The binder covered a mostly helical patch, with an adjoining loop, on an ArpU family transcriptional regulator from Paenibacillus antarcticus. On this surface, lysine and arginine side chains lay beside an exposed tyrosine and a methionine. All structures and outcomes described here came from computation, not measurement.

Target sequence: MGAMEQLELFPKATESDIELAIQFLIEYPEMMAALKAMDRIGELSPSQKLLYASYKDKVETINIAVSSIIDEEVKDIIQHRYFKVSRRKYTVMRFQGKMSESTIDRRIEKGLITITNTLKVAGII

Starting sequence of the 65-residue minibinder: MTPEEKEKILDAALNAQKEAIKKAKSDEEKQKIRQAASAFAEIAYVSDGEPVIKAYEEFLKIIFS

This is the structural model for those sequences.
Amino acid sequence: MGAMEQLELFPKATESDIELAIQFLIEYPEMMAALKAMDRIGELSPSQKLLYASYKDKVETINIAVSSIIDEEVKDIIQHRYFKVSRRKYTVMRFQGKMSESTIDRRIEKGLITITNTLKVAGII
Amino acid sequence: MTPEEKEKILDAALNAQKEAIKKAKSDEEKQKIRQAASAFAEIAYVSDGEPVIKAYEEFLKIIFS
């Protein structure tokens, strides 16, 4: 890897970095549900407080990362793909006809790179 | 409904959407096909069995009407 990559305006995402970001996105709905459940309990055990803080930090950072996607269409596709459904086929059905399936794939990749770079800057990857 | 049966319905819906889009004469027709497919997908994502079959039948009615 060349030294040039570490001086880019945004950190360069490796394939393994993107895989970590995807795992965070897949887990995001479950983390949100857990936070809401713990809010209803009111008093948390010490271990629950640690988990709450960890989930809240991850969720807030993911929210920032998604909001950093400037292209509204890319953002829309990402939110659908990972937060509204859990399978690519459902997202293809949602967007096919406006753009080709290959364009959908490229826009997901673009959004993932943006999210990954933001998560790396925030230090949670 | 088995996961295999549901997967076959999903694949059939995707293929029907692709073919309908190819035949569409306007962006408005493509949008109607996309919206119909999206409505089917929303039901299929949260349901199994008869609701999925009914949603698939409604999807086909819209794209072949």

The binder met the target with helices 1 and 2. Its L10, L14, Q17, F40 and A41 surrounded target M93, while E7, D11 and K18 formed salt bridges. Below, residues numbered 80 and above belong to the target, and lower numbers to the binder. Each step was compared with the parent sequence, the best design up to that point.

The first step, A41F, ranked far lower than the parent sequence. A41 in helix 2 had rested against target M93, and with phenylalanine the complex could not be modelled reliably. The ring probably needed more room than the site offered.

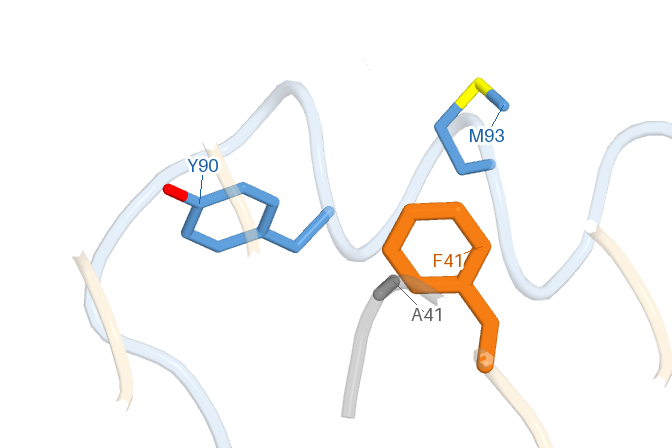
A41F beside target Y90 and M93, with the old side chain in gray, the new one in orange and target residues in blue. Each close-up shows one of several predicted models, with close polar atoms joined by dashes; the discussion ignores those that don't recur across predictions.

L14P was computed to be strongly unfavorable. L14 in helix 1 had lain against target K89, V92 and M93, and the variant had no dependable placement. Proline lacks both leucine's reach and the backbone NH that a helix needs, and either loss may have mattered.

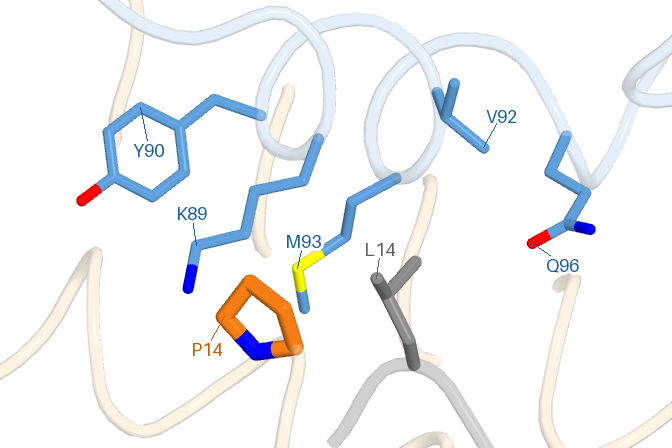
L14P near target K89, V92 and M93.

L10F ranked about level with the parent sequence and was not kept. The phenylalanine touched target Y90 and M93, as the leucine had. The binder shifted, and E7 traded its salt bridges to R87 and K89 for a hydrogen bond to S86 and contact with Y90. D11 gained a hydrogen bond to Y90 while L14 left V92, and these exchanges apparently balanced.

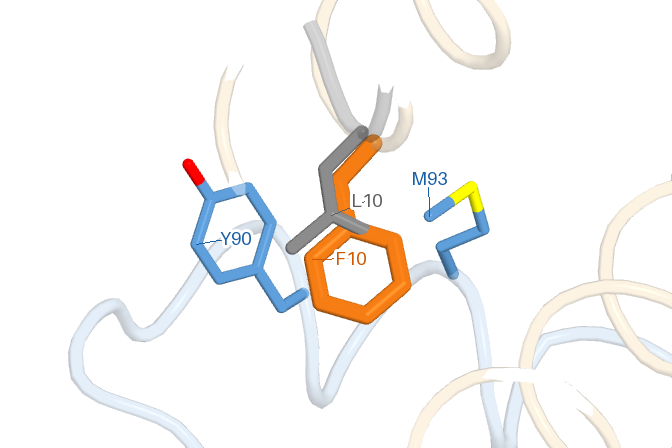
L10F with target Y90 and M93, the old binder superposed on the new pose.

Q17Y+I21N+R34Y+A41M was far inferior by the score. Q17 had hydrogen-bonded to the backbone of target M93 and to Q96, I21 had touched Q96 and G97, and R34 had lain along R94, F95, Q96 and K98. No credible complex emerged. Crowding at position 41 was plausible, but the four swaps could not be separated.

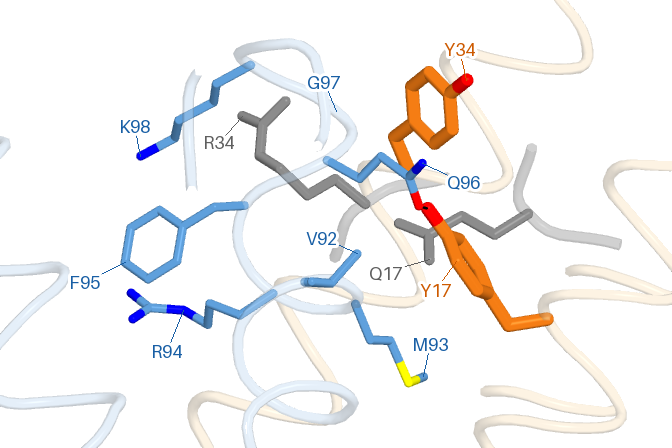
R34Y and Q17Y around target M93, R94, Q96 and G97.

The next step, Q17T+A37F+A41L+A44L, ranked much lower, and the binder's position became uncertain. It shortened the hydrogen-bonding Q17 and enlarged three helix 2 alanines, of which A37 and A41 faced target M93 and A44 grazed Y90. Together, the bulkier groups may have held the helix away from the target.

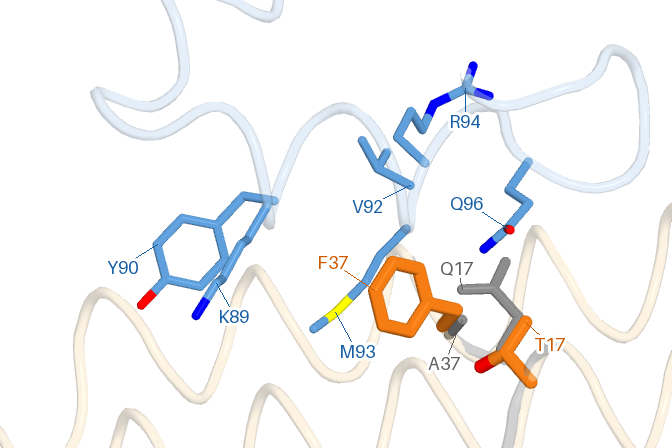
Q17T and A37F near target M93, R94 and Q96.

L14R was computed to be highly unfavorable and gave no trustworthy complex. Arginine suits a helix well, so backbone disruption was an unlikely cause. More probably, a positive charge was a poor substitute for leucine between the nonpolar V92 and M93 and the positive K89 of the target.

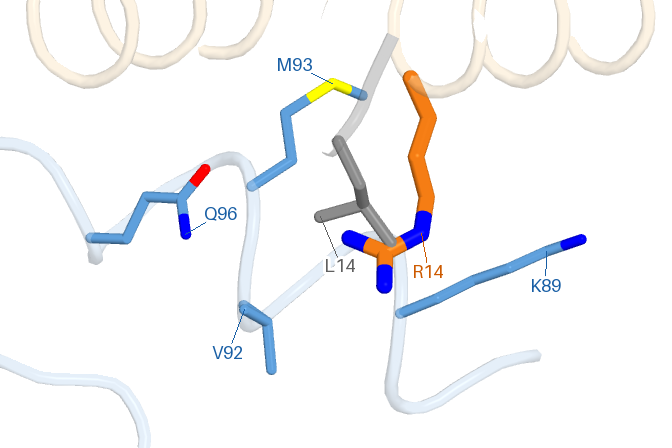
L14R among target K89, V92, M93 and Q96.

By the score, K6Y+L14H+R34Y+A37F was inferior, with no well-defined binding geometry. K6 and A37 had only brushed target Y90 and M93, respectively, whereas L14 and R34 had made fuller contacts. Losing L14 fitted the earlier results, although this step did not isolate it.

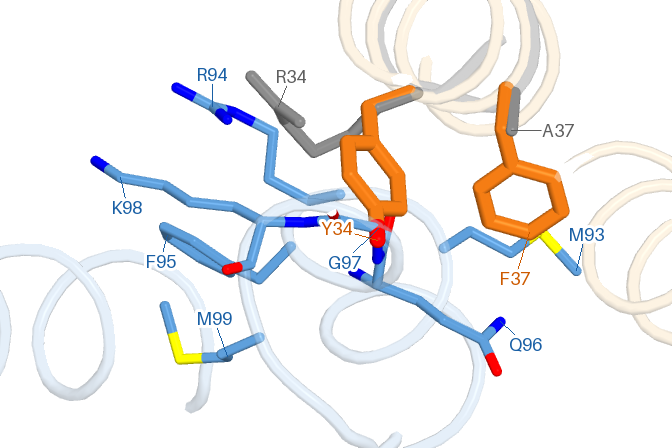
R34Y and A37F beside target M93, R94, F95 and Q96.

E7Q+Q17Y+I21L+A41D ranked far below the parent sequence and could not be placed with certainty. The swaps removed the charge that had paired with target R87 and K89, replaced the amide of Q17, reshaped I21 and put a carboxylate where A41 had met M93. Burying an acid against methionine is generally costly, but its share of the loss was unknown.

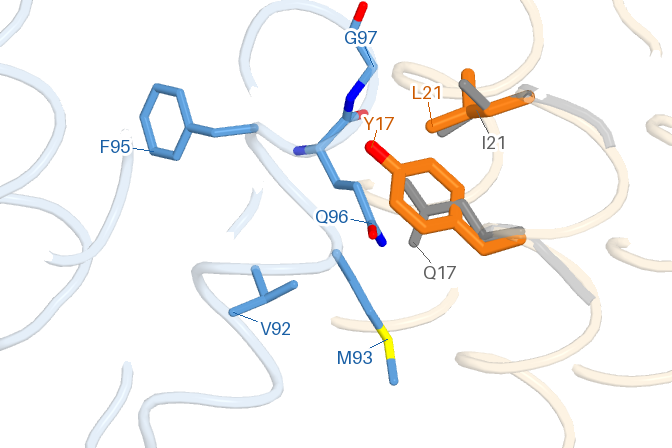
Q17Y and I21L near target M93, Q96 and G97.

R34F was markedly inferior by the score. The helix 2 arginine had stretched along target R94, F95, Q96 and K98, and the phenylalanine variant had no reliable fit. The old contacts alone did not explain so large a drop.

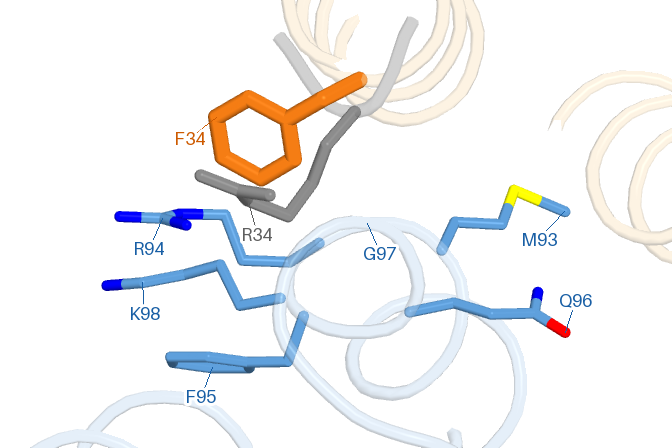
R34F beside target R94, F95, Q96 and K98.

A13E was computed to be very unfavorable, leaving the complex poorly defined. A13 in helix 1 had made only a glancing contact with target M93. Its small size may have been what mattered, since glutamate would bring both bulk and charge to the edge of that nonpolar side chain.

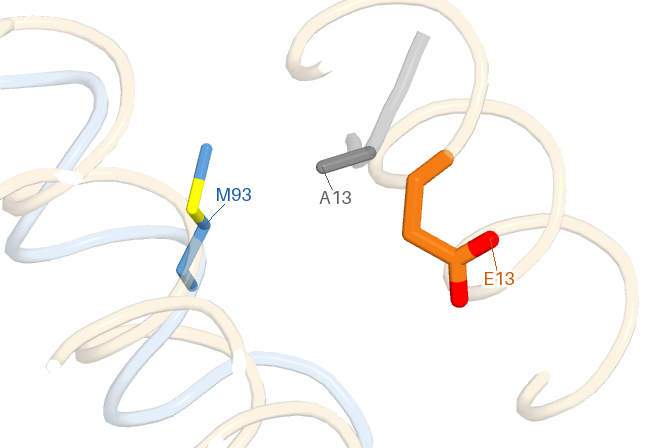
A13E next to target M93.

L10G left the ranking essentially unchanged and was not carried forward. Glycine gave up the leucine's hold on target Y90 and M93, only skimming K89 and M93, and L14 lost contact with K89. However, A41 and A44 now met Y90, and E7 gained a backbone hydrogen bond with K89. Since both phenylalanine and glycine were tolerated, position 10 seemed to place little demand on size.

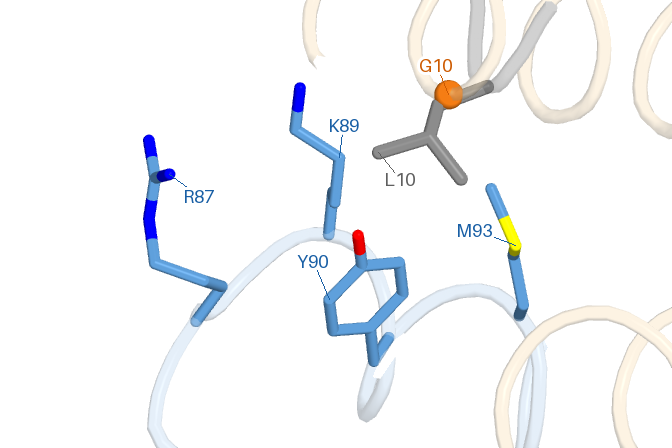
L10G near target K89, Y90 and M93.

A41V ranked lower, though by less than A41F had. Even two extra methyl groups at the contact with target M93 left the binder without a convincing placement. This suggested a very tight site, and valine's weaker preference for helices may have added to the cost.

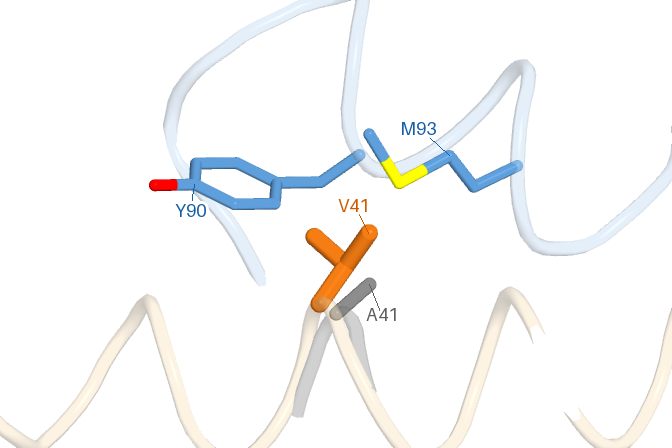
A41V beside target Y90 and M93.

R34P was computed to be roughly neutral, so the parent sequence stood. Proline touched only target G97 in place of the arginine's broad contact. That contact was therefore apparently dispensable, and the result with phenylalanine more likely reflected something about the ring in that setting.

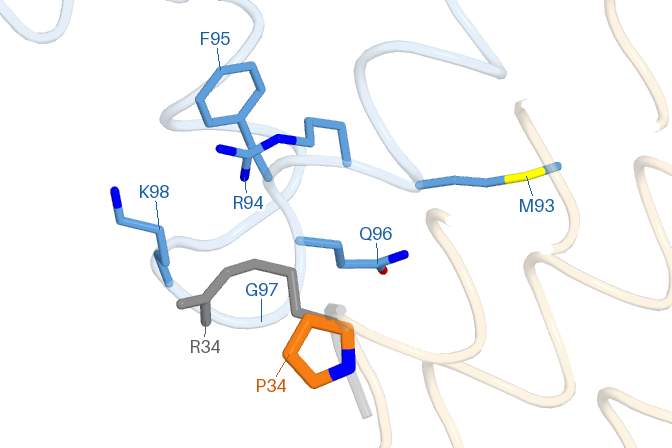
R34P near target R94, Q96 and G97.

Q17W was inferior by the score, and its arrangement on the target was uncertain. The glutamine in helix 1 had lain against target M93 while hydrogen-bonding to its backbone and to Q96. A bulky indole probably could not reproduce those bonds in the same space.

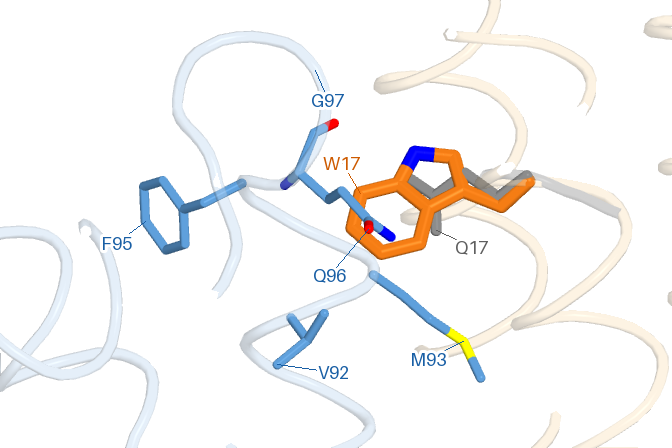
Q17W among target V92, M93 and Q96.

E42K ranked higher and became the parent sequence. E42 in helix 2 had made no consistent contact, whereas the lysine lay against target R94 despite their like charges. The binder shifted: E7 left R87 and K89 for S86 and Y90, D11 hydrogen-bonded to Y90, and L14 left V92. The lysine's hydrocarbon stem may have added useful contact, but L10F had produced the same rearrangement without benefit, so the contacts did not fully explain the gain.

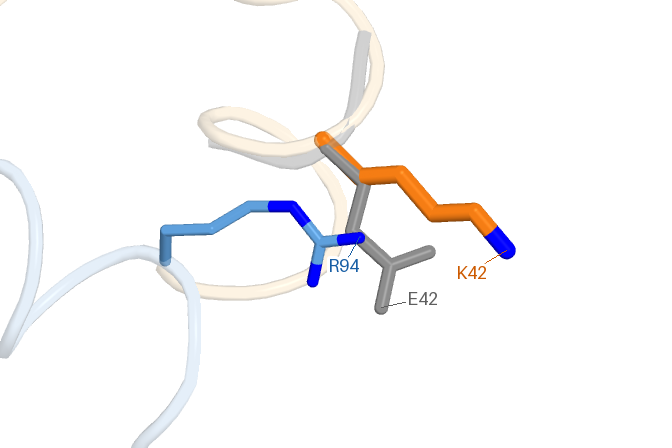
E42K beside target R94, the old binder superposed on the new pose.

Against this new parent sequence, L14K+A37P+A41H+K42P was computed to be severely unfavorable and yielded no dependable model. L14 had contacted target K89, Y90 and M93, while the other three residues had covered M93 and R94. Two prolines probably disturbed helix 2, and the swaps at 14 and 41 altered positions that had already proved sensitive.

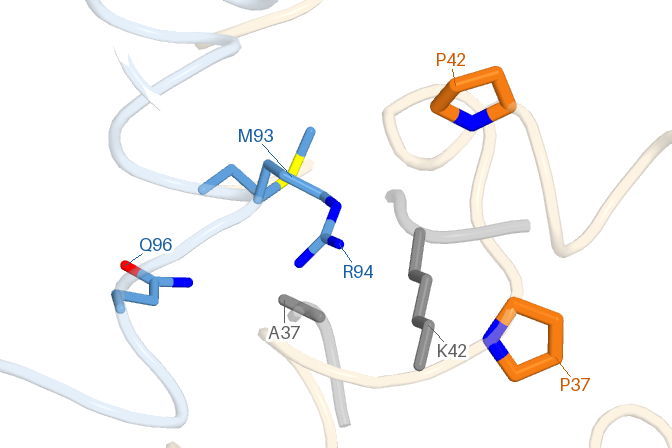
K42P and A37P near target M93, R94 and Q96.

Y45D was far superior by the score and was carried forward. In the shifted pose, the helix 2 tyrosine had leaned on target H80 and K84. The aspartate instead formed salt bridges with K84 and R94, and binder A13 settled against M93. A short acid appeared to suit this basic corner much better than an aromatic ring, and it may also have offset the charge of K42 near R94.

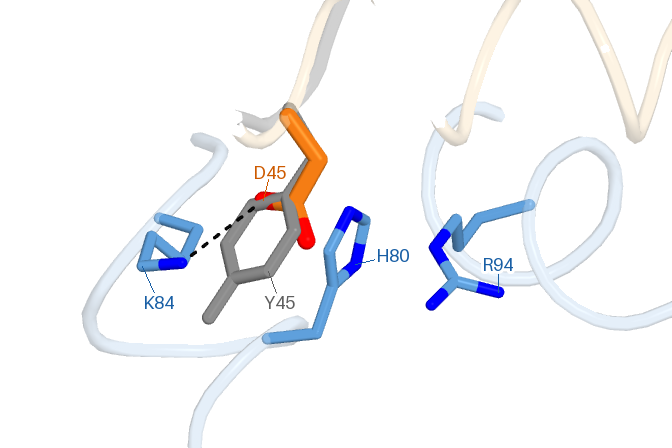
Y45D among target H80, K84 and R94.

E7L+R34Y+A39R+F59Y ranked higher and became the parent sequence. L7 gave up the glutamate's hydrogen bonds to target S86 but stayed against Y90, a reasonable partner for leucine. Y34 kept the arginine's contact with Q96 without its backbone hydrogen bond. Neither position 39 nor position 59, in helix 3, touched the target consistently before or after.

Elsewhere in that variant, Q31 gained a hydrogen bond to the backbone of target G97, and D45 exchanged its K84 salt bridge for a hydrogen bond to H80. L10 lost contact with M93, and Q17 lost its hydrogen bond to Q96. No single swap could be credited, although an aromatic residue at 34 was evidently acceptable in this setting.

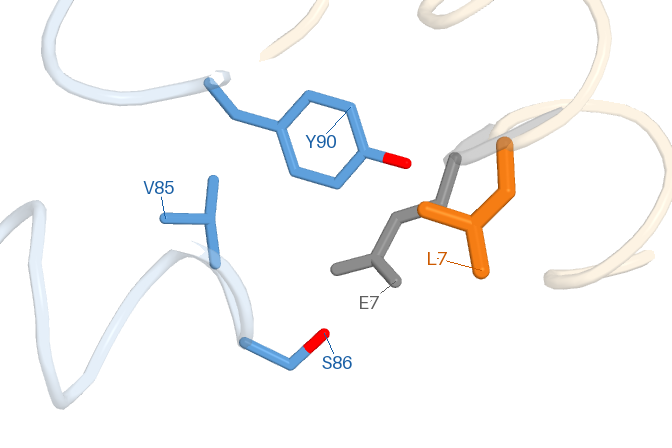
E7L near target V85, S86 and Y90.

Y34D was computed to be unfavorable and was not kept. The aspartate still touched target Q96, as the tyrosine had, but binder A13 lost its contact with M93. The swap may have loosened the fit around the methionine, though the local contacts did not show how.

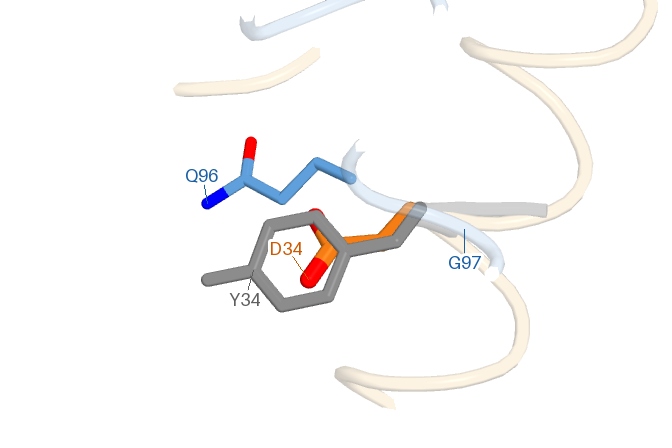
Y34D beside target Q96 and G97.

The best design overall carried E7L+R34Y+A39R+E42K+Y45D+F59Y. It ranked far higher than the starting sequence, and its interface was predicted with confidence.

Final sequence: MTPEEKLKILDAALNAQKEAIKKAKSDEEKQKIYQAASRFAKIADVSDGEPVIKAYEEYLKIIFS

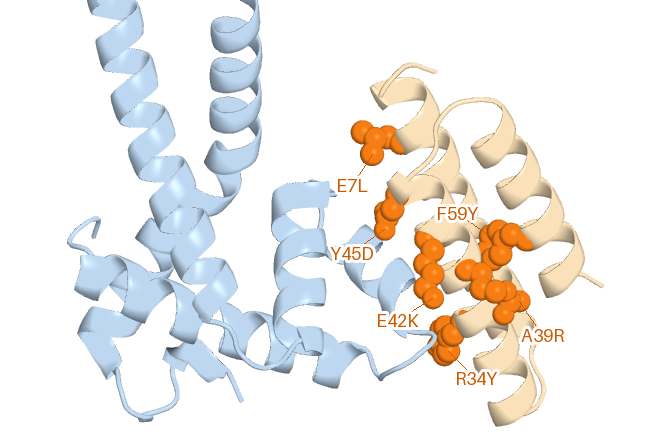
The final complex, with the target in pale blue, the binder in pale orange and side chains that differ from the start as orange spheres.

The predictions favored a binder that enclosed target M93 with leucine at 14 and alanines at 13, 37 and 41. Proline or arginine at 14, glutamate at 13 and larger residues at 41 were all disfavored, while the evidence for 37 came only from combined swaps. Glutamine was preferred to tryptophan at 17, although its hydrogen bond to Q96 did not persist. Beside this nonpolar center, L7 and L10 covered target Y90, and D11 paired with K89 and hydrogen-bonded to Y90.

The largest predicted gain came from a short acid at 45, facing target H80, K84 and R94, with lysine favored over glutamate nearby at 42. Position 10 tolerated very different sizes. Position 34 followed no simple rule: proline matched arginine and phenylalanine fell well short of it, while in the later design tyrosine outranked aspartate. Above all, the predictions favored keeping added bulk and charge away from M93 and meeting the basic residues at the edge of the patch with a well-placed carboxylate.